The binder covers a patch of the target made mostly of loop, where aromatic side chains lie next to a proline, a valine, a glutamine and an arginine, and a neighbouring strand adds a tyrosine. The target is a DUF3168 domain-containing protein from Rikenellaceae.

Target sequence: MIKDALIAVKTALQNVSALRYSGEDWGQLDYFRQVPVRFPCALVEVEQVTYSDNSRRCQQGVALLTVRIADNRIFNGSFQSPASEEEFAMYDLLQTIYATLQGLSGTTFSPLTRRNLIRVRRDDSIREFRMSFEFAFTDNDASSKR

Starting minibinder: DEELEQFIRQIEQNIRDTKRAKQRYEEEARRQGNRNGARAKAAQMERFIQGLKAFLKELKQERMEKLLQ

Here is the predicted structure of the unmutated complex.
Amino acid sequence: MIKDALIAVKTALQNVSALRYSGEDWGQLDYFRQVPVRFPCALVEVEQVTYSDNSRRCQQGVALLTVRIADNRIFNGSFQSPASEEEFAMYDLLQTIYATLQGLSGTTFSPLTRRNLIRVRRDDSIREFRMSFEFAFTDNDASSKR
Amino acid sequence: DEELEQFIRQIEQNIRDTKRAKQRYEEEARRQGNRNGARAKAAQMERFIQGLKAFLKELKQERMEKLLQ
């Protein structure tokens, strides 16, 4: 269920040619001076799952899957500069990632639905956005006799 | 290529630094037990080492592909 959704998301993101790196978020952007990714990158994490009971041994889960999208650019911020079109390439990437993931589904999980896009301010040259998706699944494994 | 070689060296240094941090947390856990979460911190450092090694492998593969062109 969660694993199946992560595999589907990873497979889908591998088809986004603008990304030079995609993978699980294990802290690449948070803990290292020399960040171990290629830019632009997408890092995936299931941040939260909320469970509710359908029965004593059957639950429904609603997961929040977050994609951290980042580039590493030096730009002067002027809209008069030729570099400003490269600045806007990030917003094309955000739209591509949304289009790639919105509605993505599988046998064991409901279609992903975008819930949030947040610009994350950083104290370095990395520009970061977080795009969050929700999906649902049913967990009957506690009903299994094993 | 010089930029790729520098990046490889920086990731190798990250691995060395993270191994030293792991060792320090393991020594703390031996002296004081798991007070202040030393075992959890050492496990975190091991996860970082594994991630850094996987990324380093990708960079070295890129270097090899460039040499074969």

In the starting design, helix 1 of the binder places F7, Q10, I11 and N14 along target Q34, P36 and R38. Helix 2 lays F48, L52 and F55 across target Y21, W26, Y31, F32, P36 and V37, while its E62 forms a salt bridge with target R38. Every structure and outcome here is a model's prediction, untested by experiment. Swaps are always in the binder, and each variant is built on and compared with the reference, the best design so far.

In the N14A/L52Y/E62D variant, the predicted interaction with the target is weakened. Alanine loses the hydrogen bond from N14 to the backbone of target Q34. Y52 bonds to that backbone instead, but leaves target W26 and F32, while D62 keeps the salt bridge. The rearranged contacts seem a poor trade, and the starting design remains the reference.

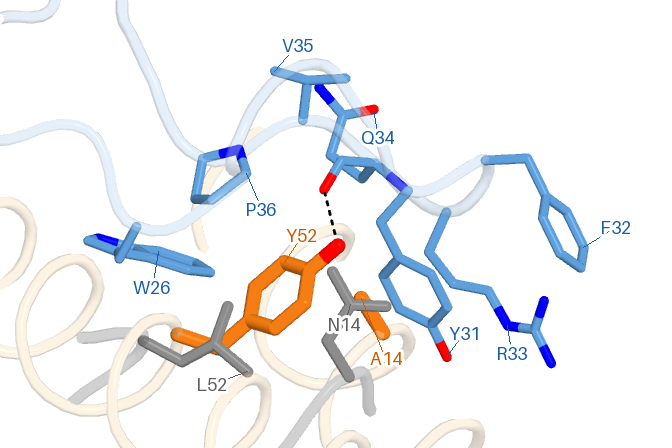
L52Y and N14A near target W26, F32, Q34 and P36, with old side chains gray, new ones orange and target residues blue. Only one of the repeated predictions is pictured each time, with dashes for its possible hydrogen bonds; the discussion ignores those that don't recur across predictions.

The Q10D/T18A variant is predicted to bind more strongly than the reference. On helix 1, D10 rests against target Q34 as the glutamine did, and A18 gives up the threonine's faint contact with target F32. These contacts do not explain the gain. Both swaps are carried forward into the new reference.

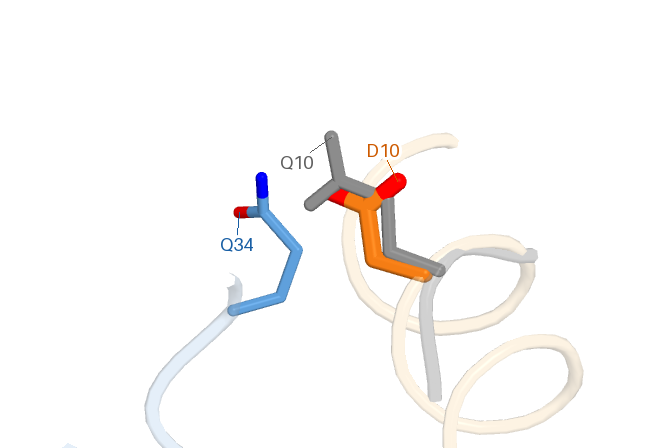
Q10D beside target Q34.

Introducing F7H/G51L sharply lowers the predicted affinity, and the binder can no longer be placed reliably. In the reference, F7 lies against target R38 and G51 grazes target W26. Histidine offers a smaller, more polar ring, and leucine may crowd the tryptophan. Either could be responsible.

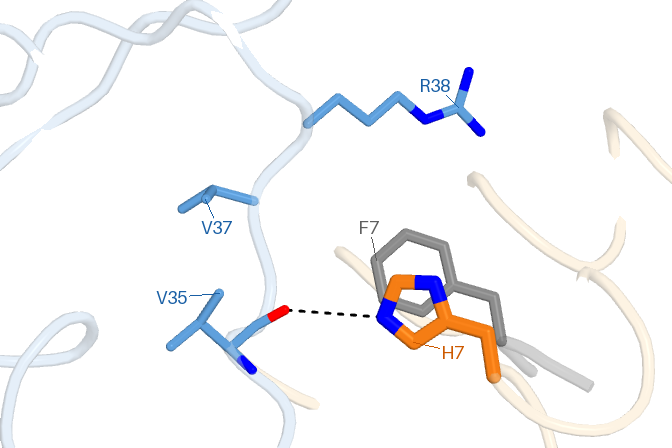
F7H with target V35, V37 and R38.

The modelled complex bearing F7Q/F48Y is likely much looser than the reference, and its geometry is uncertain. Glutamine removes the ring beside target R38. Tyrosine adds a hydroxyl where F48 nestles among target W26, Y31 and F32, next to the binder's own L52. The pair fails together, which does not condemn each swap separately.

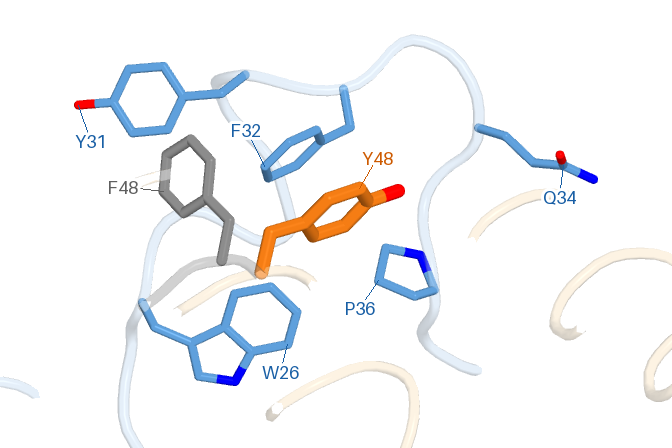
F48Y among target W26, Y31, F32, Q34 and P36.

With N14Y/G51L, the predicted interaction is greatly weakened, and no dependable arrangement emerges. N14 normally touches target F32 and bonds to the backbone of target Q34, which a much longer tyrosine is unlikely to reproduce. G51L has now appeared in two large losses, making bulk beside target W26 a suspect.

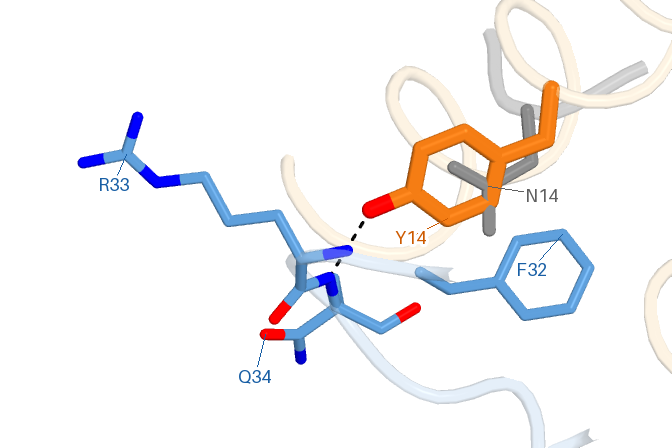
N14Y near target F32, R33 and Q34.

The Q32H/L52A variant is expected to bind about as strongly as the reference. Binder position 32 makes no lasting contact with either side chain. A52 keeps target W26 but lets go of F32 and P36. Meanwhile, binder D17 and A18 reach target F32, and M45 reaches target Y31, perhaps compensating. The leucine seems dispensable, though neither swap is kept.

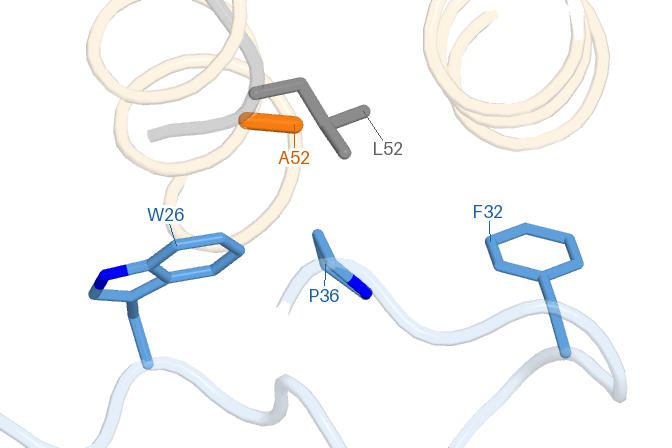
L52A with target W26, F32 and P36.

Introducing L4I/F48V lowers the predicted affinity. Position 4 only brushes target R38 before and after. V48 still meets target W26, Y31 and F32, and binder Q44 and M45 gain contacts with Y31. A small branched side chain probably fills this aromatic cluster less well than a ring, even when it touches the same neighbours.

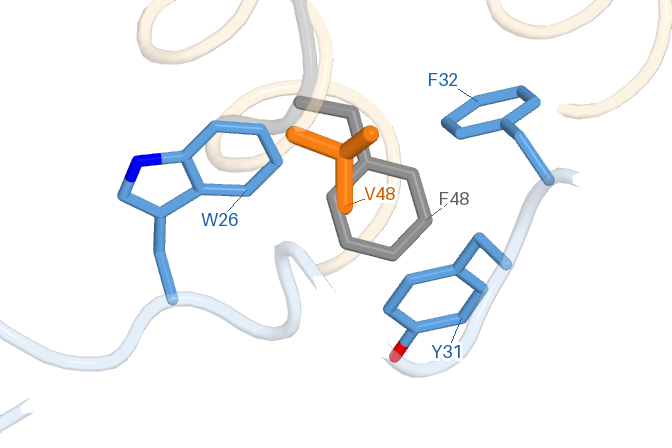
F48V among target W26, Y31 and F32.

The complex bearing F7W/I11F is predicted to be far looser. W7 stays against target R38, and F11 touches target Q34 as well as P36. Binder D10 gains a hydrogen bond to Q34, but N14 loses its bond to that residue's backbone. The two larger side chains may push helix 1 out of position.

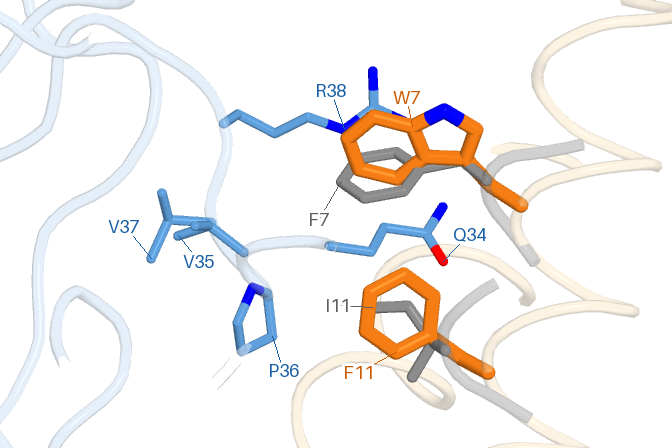
F7W and I11F along target Q34 to R38.

In the F48I/L52V variant, the modelled interaction is weakened. I48 retains the phenylalanine's target neighbours, while V52 keeps target W26 and F32 but loses P36. Since an even smaller residue was tolerated at 52, the missing ring at 48 is the likelier cause, in line with the valine result there.

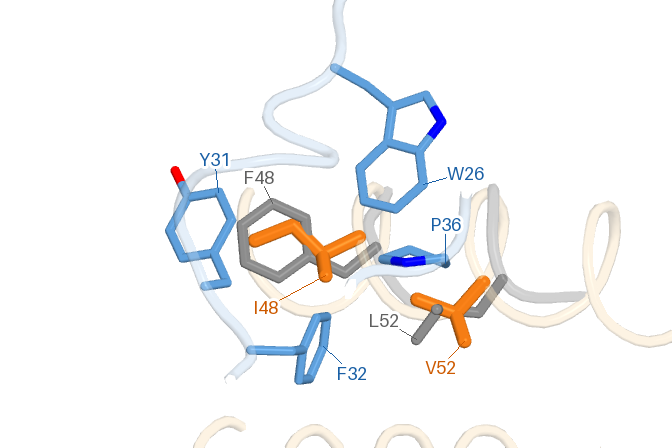
F48I and L52V facing target W26, Y31, F32 and P36.

The F48K/G51W variant is predicted to bind far less strongly than the reference, with no trustworthy placement on the target. Lysine brings a charge to the aromatic cluster that F48 occupied, and tryptophan puts the largest side chain where glycine sat close to target W26. Both plausibly disturb the seating of helix 2.

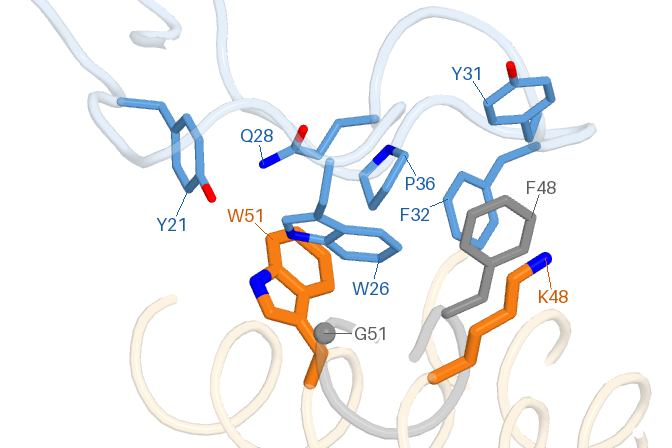
G51W and F48K near target Y21, W26, Y31 and F32.

Introducing F48D/L52F cuts the predicted affinity steeply and leaves the binding mode unresolved. A short, charged aspartate would be costly to bury among the target's rings. Phenylalanine at 52, where leucine met target W26, F32 and P36, evidently does not make up for it and may add crowding.

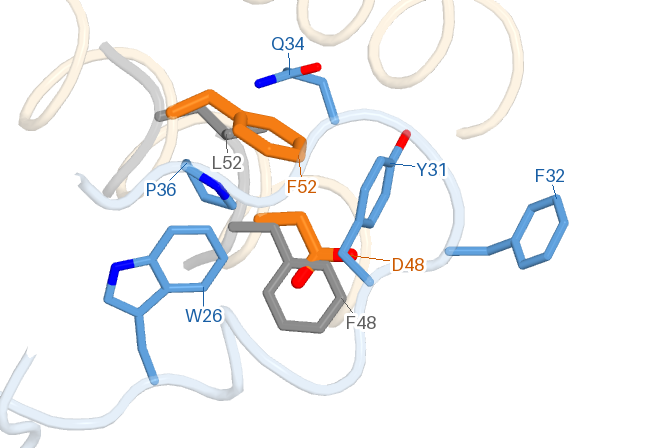
L52F and F48D with target W26, Y31, F32 and P36.

The modelled complex bearing L4Q/I11T/L59V is likely much looser. Positions 4 and 59 stay at the fringe of target R38, whereas T11 loses the isoleucine's contact with target P36. Uncovering the proline is the visible change, though the outer swaps could also affect how the binder's helices hold together.

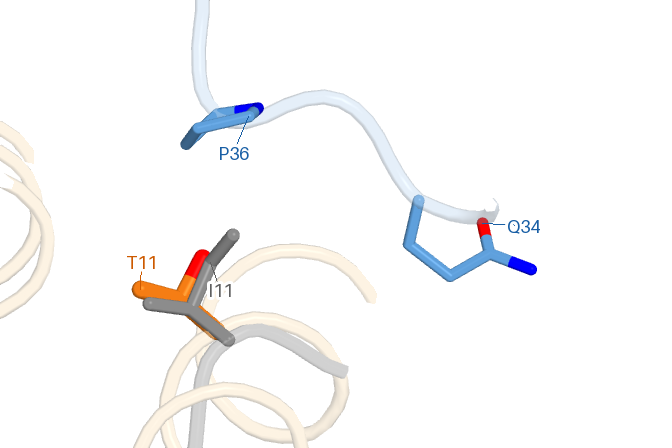
I11T beside target Q34 and P36.

In the D10Q/Q44K variant, the predicted interaction is greatly weakened. The restored Q10 still touches target Q34 and adds a hydrogen bond to the backbone of target V35, and binder F7 reaches target V37. K44 loses only a glancing contact with target Y31. The contacts do not account for such a drop, although it fits a preference for aspartate at 10.

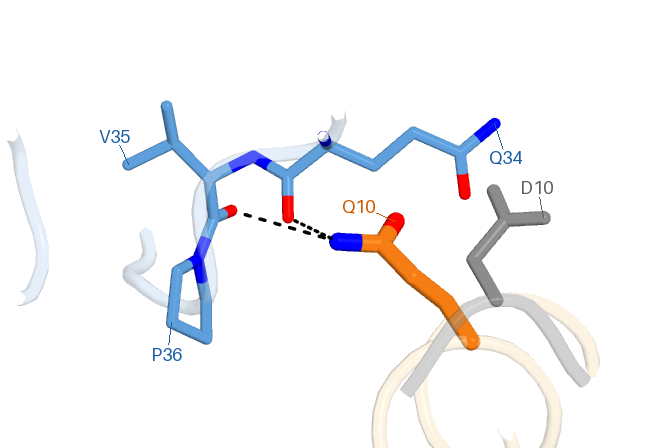
D10Q with target Q34, V35 and P36.

The L52F/F55Y/E62W variant is expected to bind much less strongly than the reference, and its position on the target is unclear. The swaps enlarge residue 52, add a hydroxyl where F55 meets target Y21, P36 and V37, and remove the acid paired with target R38. With so much of helix 2 altered, blame cannot be divided.

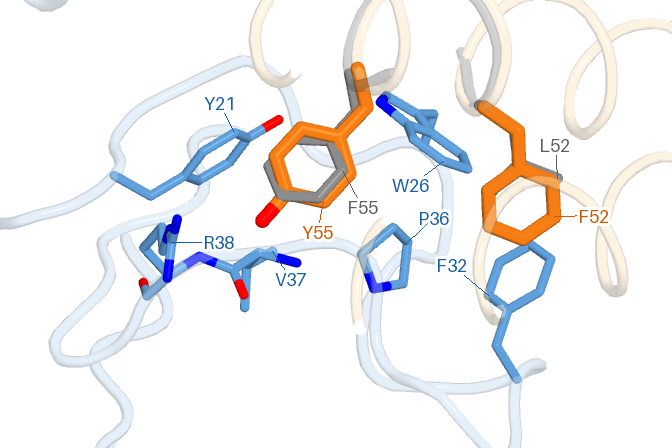
F55Y and L52F, laid onto the earlier design's pose, near target Y21, W26, P36 and V37.

Introducing D17N/F48Y/L52A raises the predicted affinity. Y48 keeps target W26, Y31 and F32 and extends to G27 and P36, while A52 touches only W26. N17, unlike the aspartate it replaces, rests on target F32, as A18 now does, and binder Q44 and M45 settle against target Y31.

Recall that F48Y appeared in a large loss with F7Q, and L52A in a neutral result with Q32H. One reading is that shrinking 52 makes room for the tyrosine, which takes over the leucine's contact with target P36. No variant isolates this effect or that of D17N. All three swaps enter the new reference.

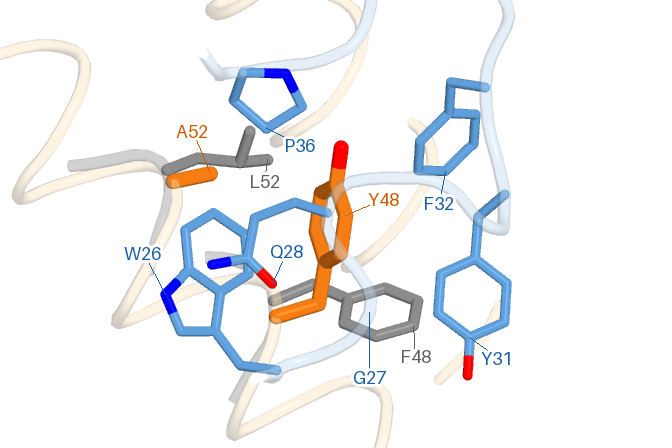
F48Y and L52A with target W26, G27, Y31, F32 and P36.

The complex bearing D10N/R47K is predicted to be looser. N10 adds a hydrogen bond to target Q34. K47 leans on target W26, which the arginine only skimmed, and bonds to the backbone of target D25. Binder F7 gains target P36, but Y48 loses it. That shift, or the lost charge at 10, may outweigh the new hydrogen bonds.

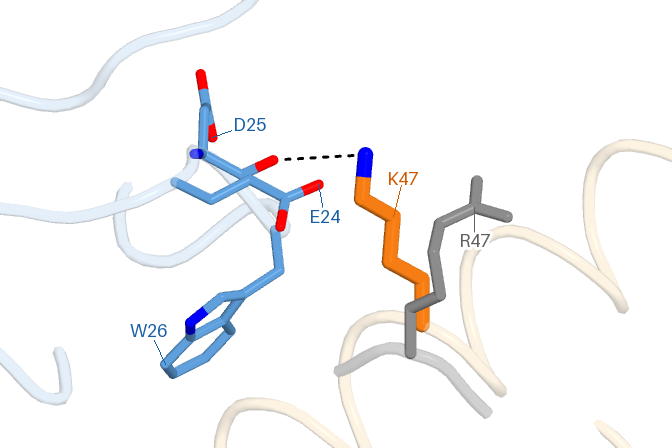
R47K near target E24, D25 and W26.

In the F7M/I11N/L59Q variant, the predicted interaction is roughly preserved. M7 trades target Q34 for V37 while keeping R38, N11 stays on target P36, and Q59, replacing a peripheral leucine, bonds to that proline's backbone. Binder R47 and F55 gain target W26, but Y48 and F55 slip off P36 and Q44 leaves target Y31. The changes appear to cancel, so the reference stands. Position 7 can evidently do without a ring here, and 11 can be polar.

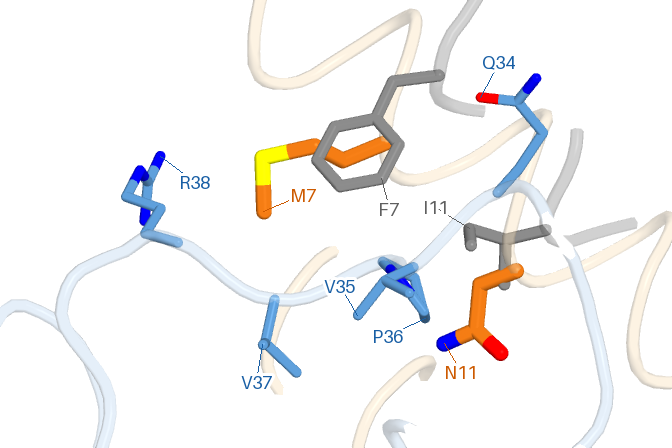
F7M and I11N along target Q34 to R38.

The D10F/F55S/E62D variant is predicted to bind far less strongly than the reference, and no reliable complex emerges. Serine is too small to cover target Y21, P36 and V37 as F55 does, and phenylalanine replaces the acid beside target Q34. These are the likelier culprits, since aspartate at 62 reached target R38 in an earlier variant.

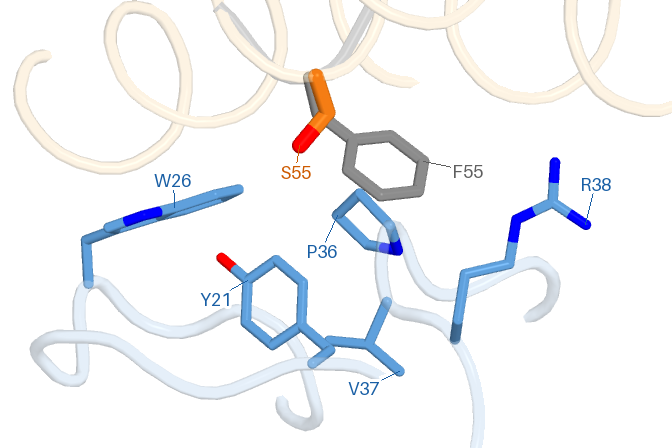
F55S, laid onto the earlier design's pose, with target Y21, P36 and V37.

Introducing F7E/D10N greatly lowers the predicted affinity. E7 forms a salt bridge with target R38 in place of the ring's contacts with R38 and Q34, and N10 stays against Q34. An exposed charge pair may be worth less than the nonpolar cover it replaces, although D10N also featured in an earlier loss.

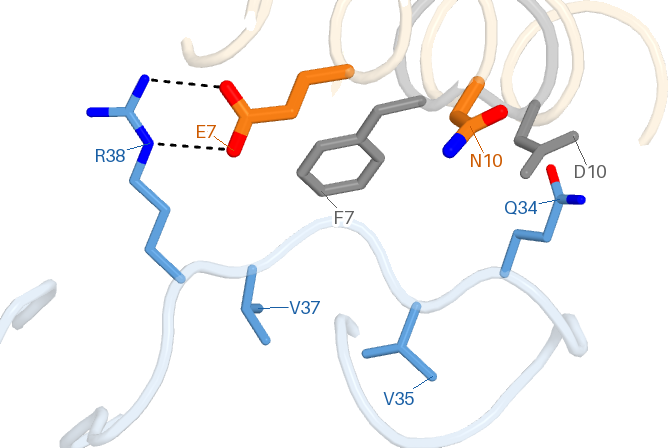
F7E and D10N with target Q34, V35, V37 and R38.

The best design overall carries Q10D/D17N/T18A/F48Y/L52A. It is predicted to bind far better than the start, and its interface is modelled with confidence.

Final sequence: DEELEQFIRDIEQNIRNAKRAKQRYEEEARRQGNRNGARAKAAQMERYIQGAKAFLKELKQERMEKLLQ

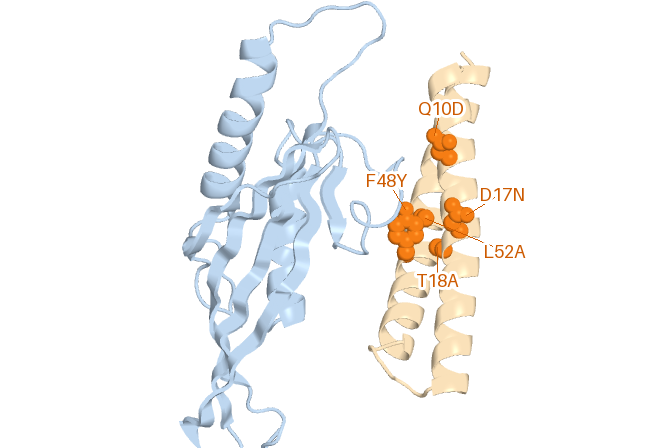
The whole final complex, with the target pale blue, the binder pale orange and side chains that differ from the start as orange spheres.

The predictions favor a binder that fills the target's W26, Y31 and F32 cluster with an aromatic ring at 48, best as tyrosine paired with alanine at 52. Around it, binder N17 and A18 meet target F32, while Q44 and M45 meet target Y31, with Q44 also bonding to the backbone of target W26. Further along helix 2, they favor keeping F55 over target Y21, P36 and V37, and E62 opposite target R38.

On helix 1, the favored pattern is phenylalanine or perhaps methionine at 7 against target R38, aspartate at 10 beside target Q34, a residue at 11 that reaches target P36, and asparagine at 14 bonding to the Q34 backbone.

The models disfavor aliphatic or charged residues at 48, bulk in place of G51, large rings at 52, and polar replacements or tryptophan at 7. Because swaps always came in groups, each of these preferences is an inference. Across the series, an added hydrogen bond or salt bridge does not by itself bring a predicted gain, and a close fit to the target's rings and proline appears to matter more.